Designing a helical minibinder against an antibiotic biosynthesis monooxygenase

The target is a protein annotated as an antibiotic biosynthesis monooxygenase. Its binding site is a largely nonpolar surface formed by helices, strands and a stretch of loop. The binder is a 64-residue miniprotein with three helices.

Target sequence: MGDGFRGCARPIHSHDPELGMIRSLLRMKVKPGRERAFAALFEERQIPERAMAIPGCLSVELSIIDAGEILSTALWASPEAYQGWLNSPGRVDDIAALLPLLANVPDAVSPSEICEILLTSSQPVSGD

Starting binder sequence: MSAIERIVEELSRRIKRELIRLARKKGYKEAYKYYQIFKKMRKSKDIFQLEILLIYLEAKVAER

The two are predicted to dock like this:
Amino acid sequence: MGDGFRGCARPIHSHDPELGMIRSLLRMKVKPGRERAFAALFEERQIPERAMAIPGCLSVELSIIDAGEILSTALWASPEAYQGWLNSPGRVDDIAALLPLLANVPDAVSPSEICEILLTSSQPVSGD
Amino acid sequence: MSAIERIVEELSRRIKRELIRLARKKGYKEAYKYYQIFKKMRKSKDIFQLEILLIYLEAKVAER
Repeated sequence: MGDGFRGCARPIHSHDPELGMIRSLLRMKVKPGRERAFAALFEERQIPERAMAIPGCLSVELSIIDAGEILSTALWASPEAYQGWLNSPGRVDDIAALLPLLANVPDAVSPSEICEILLTSSQPVSGD
Repeated sequence: MSAIERIVEELSRRIKRELIRLARKKGYKEAYKYYQIFKKMRKSKDIFQLEILLIYLEAKVAER
């Protein structure tokens, strides 16, 4: 069974470049009351900007789920773009910096999820 | 072959090394606990969970 993921995406026949956009989702439990500190450190380390610098990264968001869980999401033009981010330097240092804010390490992070985008609709944010 | 599999293999190698170091420093029983967690994460090939585990183990091995 190739479906060890918990989440939206099913394995695609191959990780072929012709596949459409994907969304990566990472759920993290943070220590009670440390959600804003987590977001501030995430911003200070410029994680969203560094991810956006990867060719094919289309958007990055950090949000709060109910019960103090933080969700880090990004939209990628292709699986290859996401792989570029995974290979990028500095990710290990980012994780090390954020780790003290997570609850119950190593169990603080849910399995990551990869979703294939089937439909999308948006308006330009600056659409004047 | 995907870059994801290459990353998982490298993380696995590093985690195994830290587990050996942990066993030498803090005993086999404690290292075995984390070995079981590693095996579960390795099976799912979840890169971020493996990265968290590696960094956590490195910190535990470095404790005085």

On the target, the helices contribute Q83, L86, N87, R91, V92, I95, A96 and L99, the strands L26 and M28, and the loop V105, P106, D107 and V109 to S112. The starting binder meets this site mainly with helix 3, while helix 1 lies against target Q83 and L86, and helix 2 against target P106. All structures and binding changes here come from computer prediction, not from measurement. Each step makes substitutions in the best design so far and is compared with it.

Step 1 makes M41I and Q49W, and the variant comes out behind in the prediction. Binder M41, in helix 2, only grazes target P106, but Q49, in helix 3, hydrogen bonds to the backbone of target V109 and rests against S110 and P111. The variant has no reliable modelled pose. Replacing a flexible amide with a bulky ring may cost that hydrogen bond, although either substitution could be responsible.

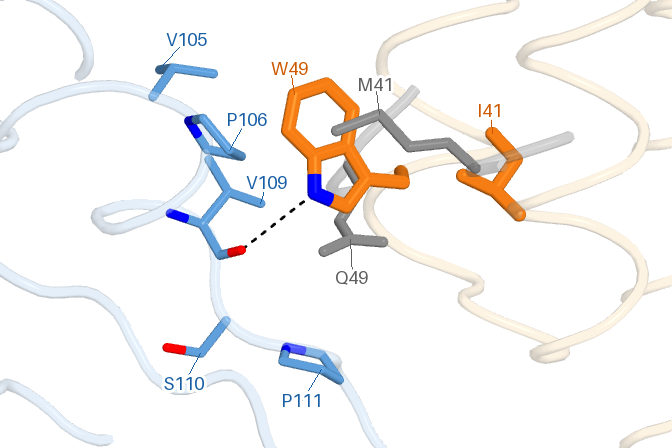
Q49W and M41I near target P106, V109, S110 and P111, with old side chains in gray, new ones in orange and target residues in blue. Only one of the repeated predictions is pictured each time, with dashes for its possible hydrogen bonds; the discussion ignores those that don't recur across predictions.

Step 2 makes I37K, and predicted affinity rises sharply. In helix 2, the isoleucine lies against target P106. Lysine keeps that contact, as its long hydrocarbon stem allows, and adds a salt bridge to target D107, the likely source of the gain. Elsewhere, binder I7 gains target N87 and binder D46 loses P111. I37K is carried forward.

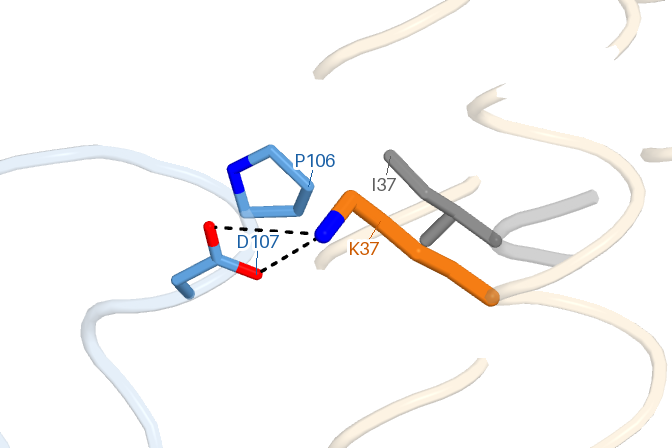
I37K beside target P106 and D107.

Step 3 combines I4M, I7F, I47T and E51A, which come out far behind in the prediction. Before the change, helix 1 residues I4 and I7 cover target Q83, L86 and N87. In helix 3, I47 touches target L86, while E51 touches I95 and forms a salt bridge with R91. Alanine cannot make that bridge and threonine offers less nonpolar surface, but with no dependable pose the loss cannot be assigned.

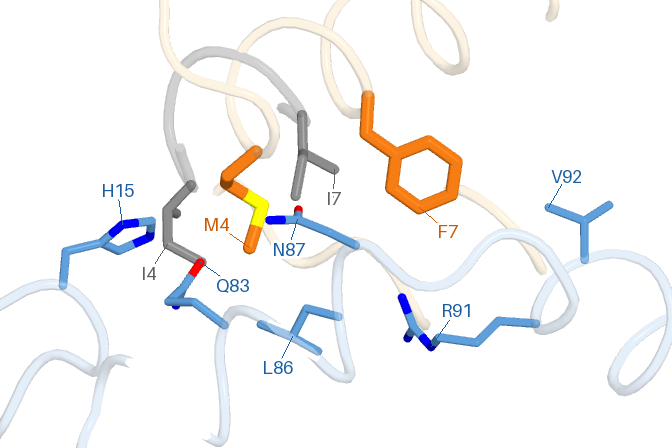
I4M and I7F near target Q83, L86 and N87.

Step 4 makes I47R, F48I, I52Q and L53F, all in helix 3, and predicted affinity falls steeply. Binder F48 normally reaches target L26, M28, I95 and V109, and I52 meets I95, L99 and V109. On either side, I47 and L53 touch target L86 and P106. The variant cannot be placed with confidence. Shrinking the aromatic ring while bringing charged and polar groups onto this oily surface plausibly undoes the packing.

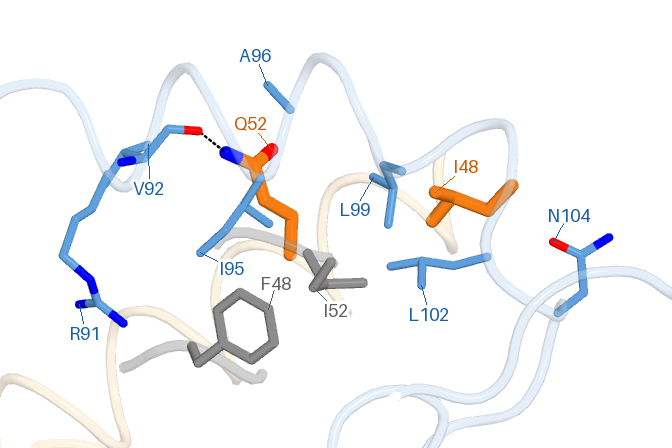
I52Q and F48I with target R91, V92, I95, A96 and L99.

Step 5 makes I47F alone, and it lands far behind in the prediction. The isoleucine's contact with target L86 gives way to an uncertain pose. Both side chains are hydrophobic, so the trouble is probably shape: a broad, rigid ring may not fit where a branched aliphatic group does.

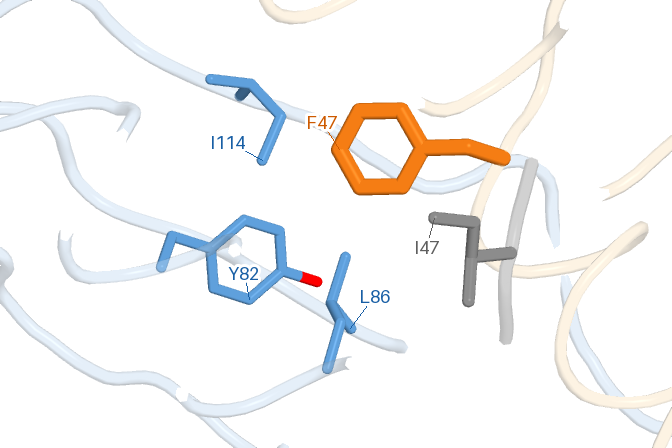
I47F near target Y82, L86 and I114.

Step 6 pairs Q49F with E51Y, and predicted affinity drops a long way. These helix 3 residues supply the hydrogen bond to the backbone of target V109 and the salt bridge to R91. Phenylalanine has no side-chain donor and tyrosine lacks the negative charge. No trustworthy pose emerges, which suggests that rings are poor replacements for at least one of these polar groups.

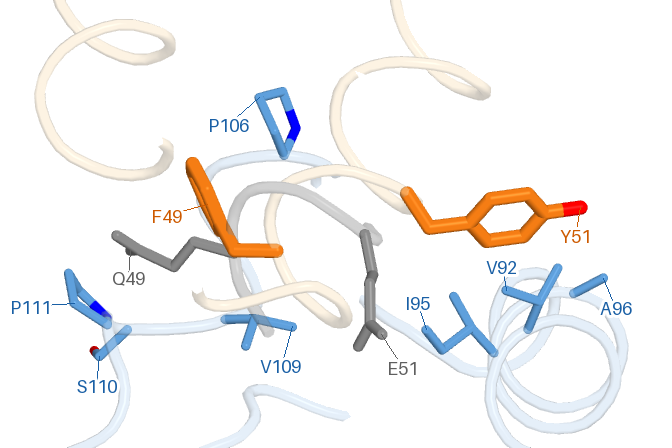
E51Y and Q49F with target V92, I95, V109, S110 and P111.

With I55W in step 7, the design comes out far behind in the prediction. Binder I55, in helix 3, sits against V92, I95 and A96 of a target helix. The tryptophan variant finds no convincing pose, probably because there is too little room between the two helices for its large ring system.

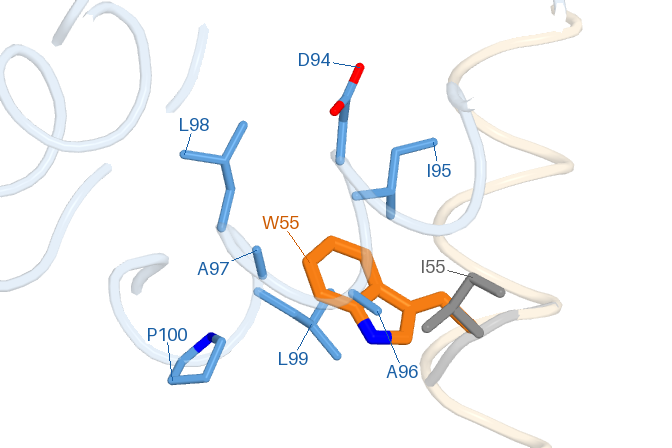
I55W near target I95, A96 and L99, with the variant laid onto the earlier design's pose.

Step 8 makes D46E, F48I, I52S and Y56F, and predicted affinity falls heavily. Binder D46, in the loop before helix 3, hydrogen bonds to both the side chain and the backbone of target S112, and Y56 lies on target V105 and P106. A longer acid may misplace those bonds, while smaller residues at 48 and 52 would leave target I95 and V109 less covered. The pose is unreliable, and the effects cannot be separated.

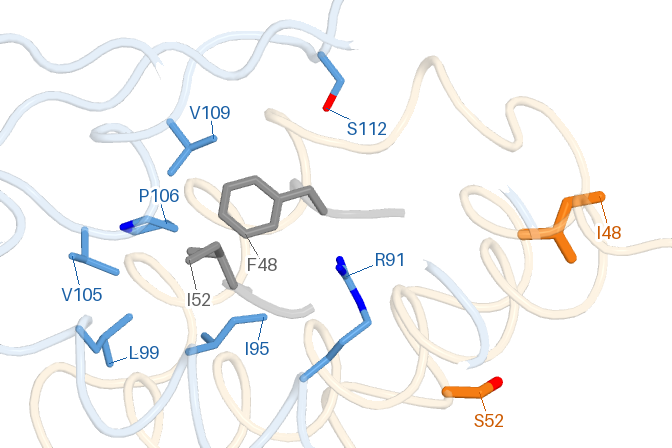
I52S and F48I near target I95, L99 and V109, with the variant laid onto the earlier design's pose.

Step 9 makes A3Q and I52V, and the pair comes out ahead in the prediction. In helix 1, alanine and glutamine alike only skim target Q83 and N87. Valine at 52 keeps target V109 but gives up the isoleucine's packing on I95 and L99, and binder Q49 picks up target S110. A shorter side chain that stays nonpolar may let helix 3 settle more comfortably, though neither substitution is tested alone. Both are kept.

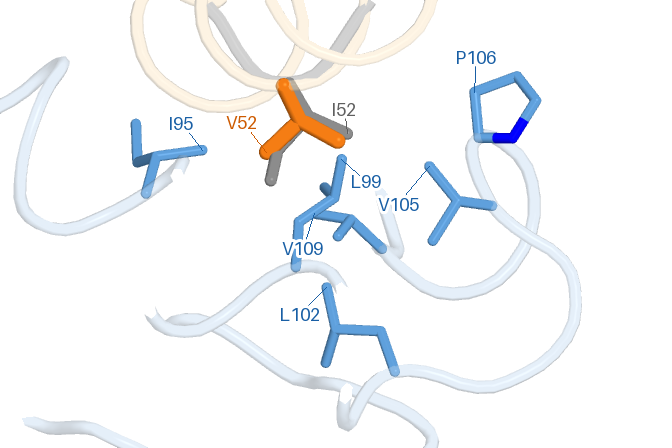
I52V among target I95, L99, V105 and V109.

Step 10 makes I55A, and predicted affinity rises by a wide margin. Alanine still touches target I95 and A96 but no longer V92, which is now met by binder E51 and L54. Together with the tryptophan result, this suggests that bulk at 55 holds the helices apart and that a small residue lets its neighbours close in. This variant becomes the best design so far.

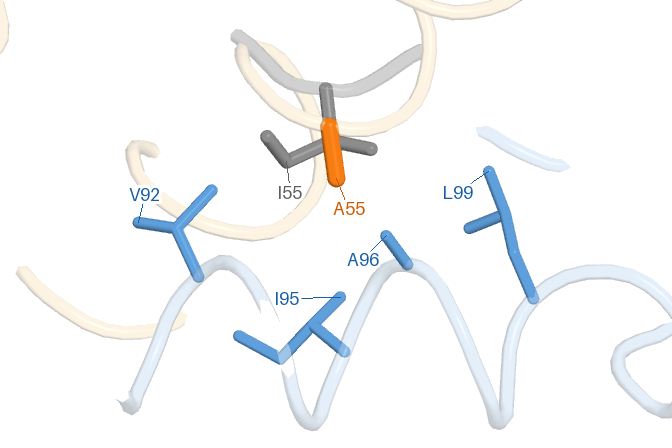
I55A facing target V92, I95 and A96.

Step 11 combines Q3A, I4H, K37I and Y56F, and predicted affinity rises. The restored A3 rests on target Q83, while H4 only brushes Q83 and L86, having less hold on Q83 than the isoleucine did. The restored I37 touches target P106 and D107 without a salt bridge. F56 keeps the tyrosine's contacts with target V105 and P106, a nonpolar patch that suits a plain ring.

Elsewhere, binder M41 gains target V109, D46 regains P111 and V52 gains V105, so the binder may fit the target loop more closely. No single substitution can take the credit, but the lysine that helped earlier is evidently dispensable in this combination. All four are carried forward.

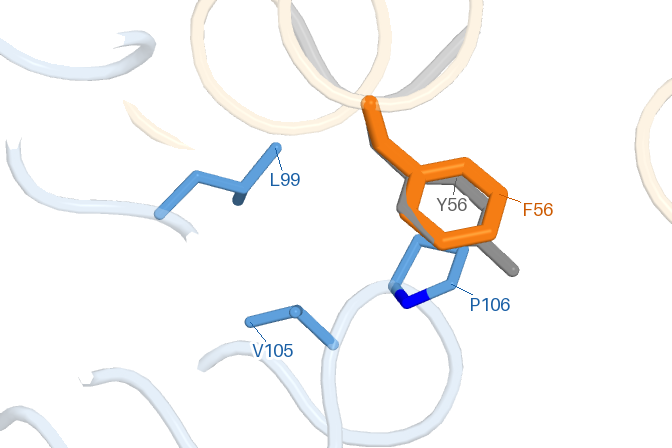
Y56F with target L99, V105 and P106.

Step 12 makes Y34W and L53Q, and the result is far behind in the prediction. Both original residues, one in helix 2 and one in helix 3, press on target P106. Tryptophan extends to target V105, but glutamine hardly reaches P106. The binder shifts, and helix 1 loses the contacts of A3 and I7 with target Q83, L86 and N87. Altering one edge of the site thus appears to pull the other edge away.

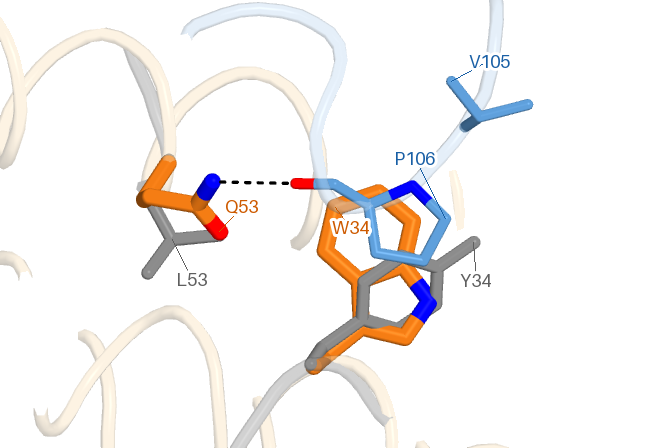
Y34W and L53Q near target V105 and P106, with the old binder laid onto the new pose.

Step 13 makes A3Y, I7Y, F56Y and E58L, and predicted affinity falls. Y3 adds target N87 to its contact with Q83, and Y56 adds target L99. However, Y7 only grazes target L86 and V92, whereas isoleucine sat firmly on L86 and N87. Position 58, in helix 3, stays at the fringe of target V92. Weaker packing at 7 is one possible cause.

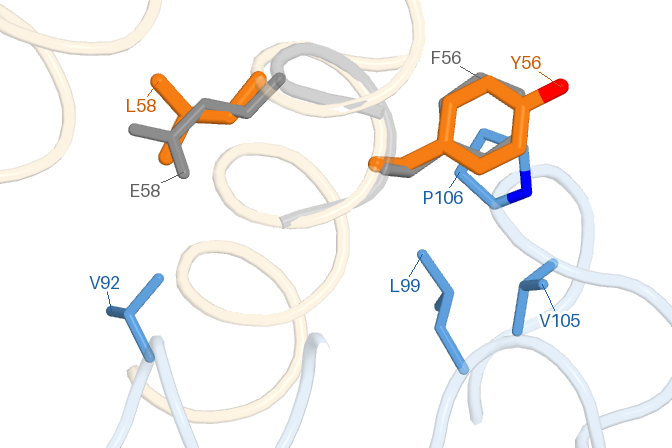
F56Y and E58L with target V92, L99, V105 and P106.

In step 14, A55V comes out behind in the prediction. Valine touches more of the target, adding V92 and L99 to I95 and A96. Yet binder M41 loses target V109, E51 loses V92 and V52 loses V105. Even this modest extra bulk seems to prop the binder away, so one residue gains contacts at the expense of others.

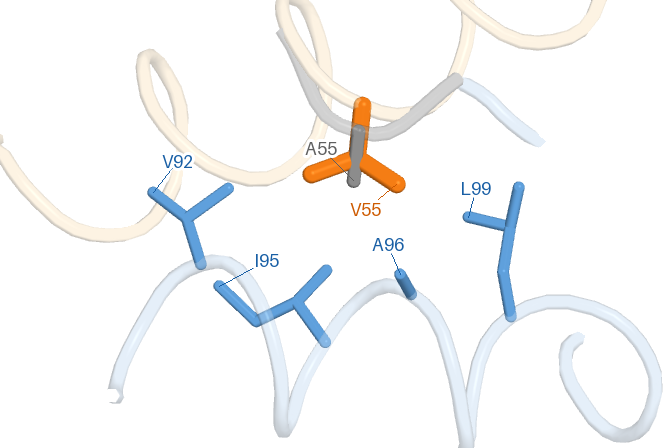
A55V against target V92, I95, A96 and L99.

Step 15 makes E58Q, and predicted affinity is essentially unchanged. Either side chain makes only glancing contact with target V92, so the charge probably matters little here. The glutamate stays.

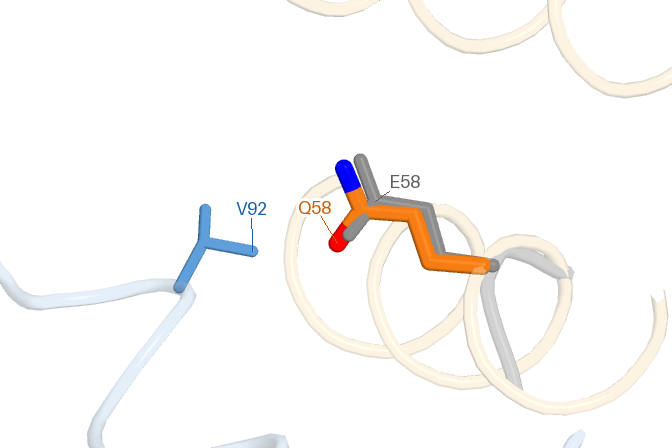
E58Q near target V92.

Step 16 makes V52M, and predicted affinity falls sharply. Valine nestles among target I95, V105 and V109. Methionine merely brushes I95, L99 and L102, and the binder adopts a different pose. The longer chain probably cannot fit the space that valine fills.

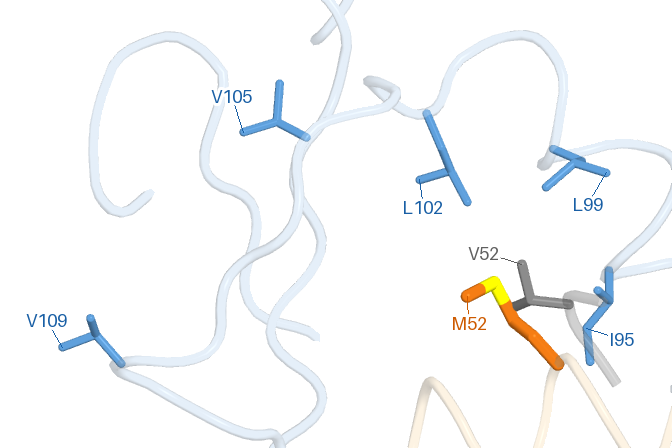
V52M among target I95, L99, L102, V105 and V109.

Step 17 makes L54F, which finishes about level in the prediction. Leucine and phenylalanine both lie against target V92, suggesting that this helix 3 position has room for either nonpolar shape. The leucine is retained.

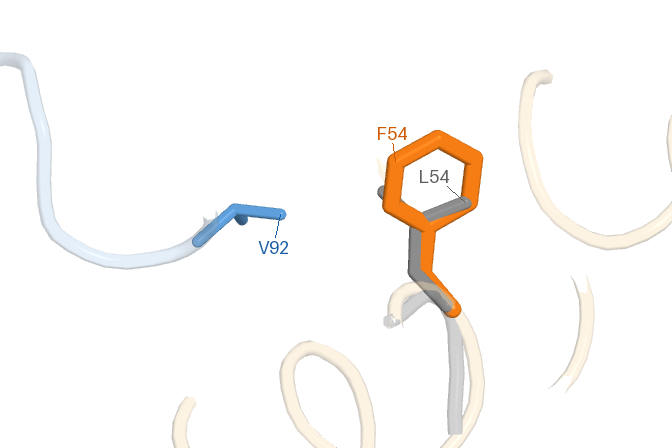
L54F beside target V92.

The best design overall is the one from step 11, which differs from the start by I4H, I52V, I55A and Y56F. It comes out far ahead of the start in the prediction, with a confidently modelled interface.

Final binder sequence: MSAHERIVEELSRRIKRELIRLARKKGYKEAYKYYQIFKKMRKSKDIFQLEVLLAFLEAKVAER

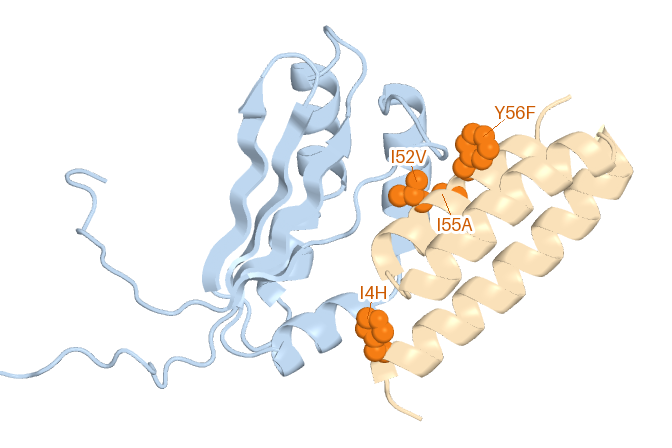
The final complex, with the target in pale blue, the binder in pale orange and side chains that differ from the start as orange spheres.

The predictions favor a binder whose helix 3 lies close against this target. Its nonpolar core has F48 reaching target L26, M28, I95 and V109, a compact valine at 52, and a small alanine at 55 facing target I95 and A96. Aliphatic I7 and I47 cover target L86, while Y34, I37, L53 and F56 gather around P106. Lysine at 37 is also favored in one setting, where it pairs with target D107. The best design keeps the polar links from binder D46 to target S112, Q49 to the V109 backbone, and E51 to R91, although these residues, like F48, are only ever changed alongside others.

The clearest things to avoid, according to the predictions, are anything larger than alanine at 55, a long methionine at 52 and a phenylalanine ring at 47. Combinations that remove the polar links or make the nonpolar core more polar also fare poorly, whereas positions 54 and 58 allow some freedom. At the centre of this site, the predictions favor side chains small enough to let their neighbours reach the target.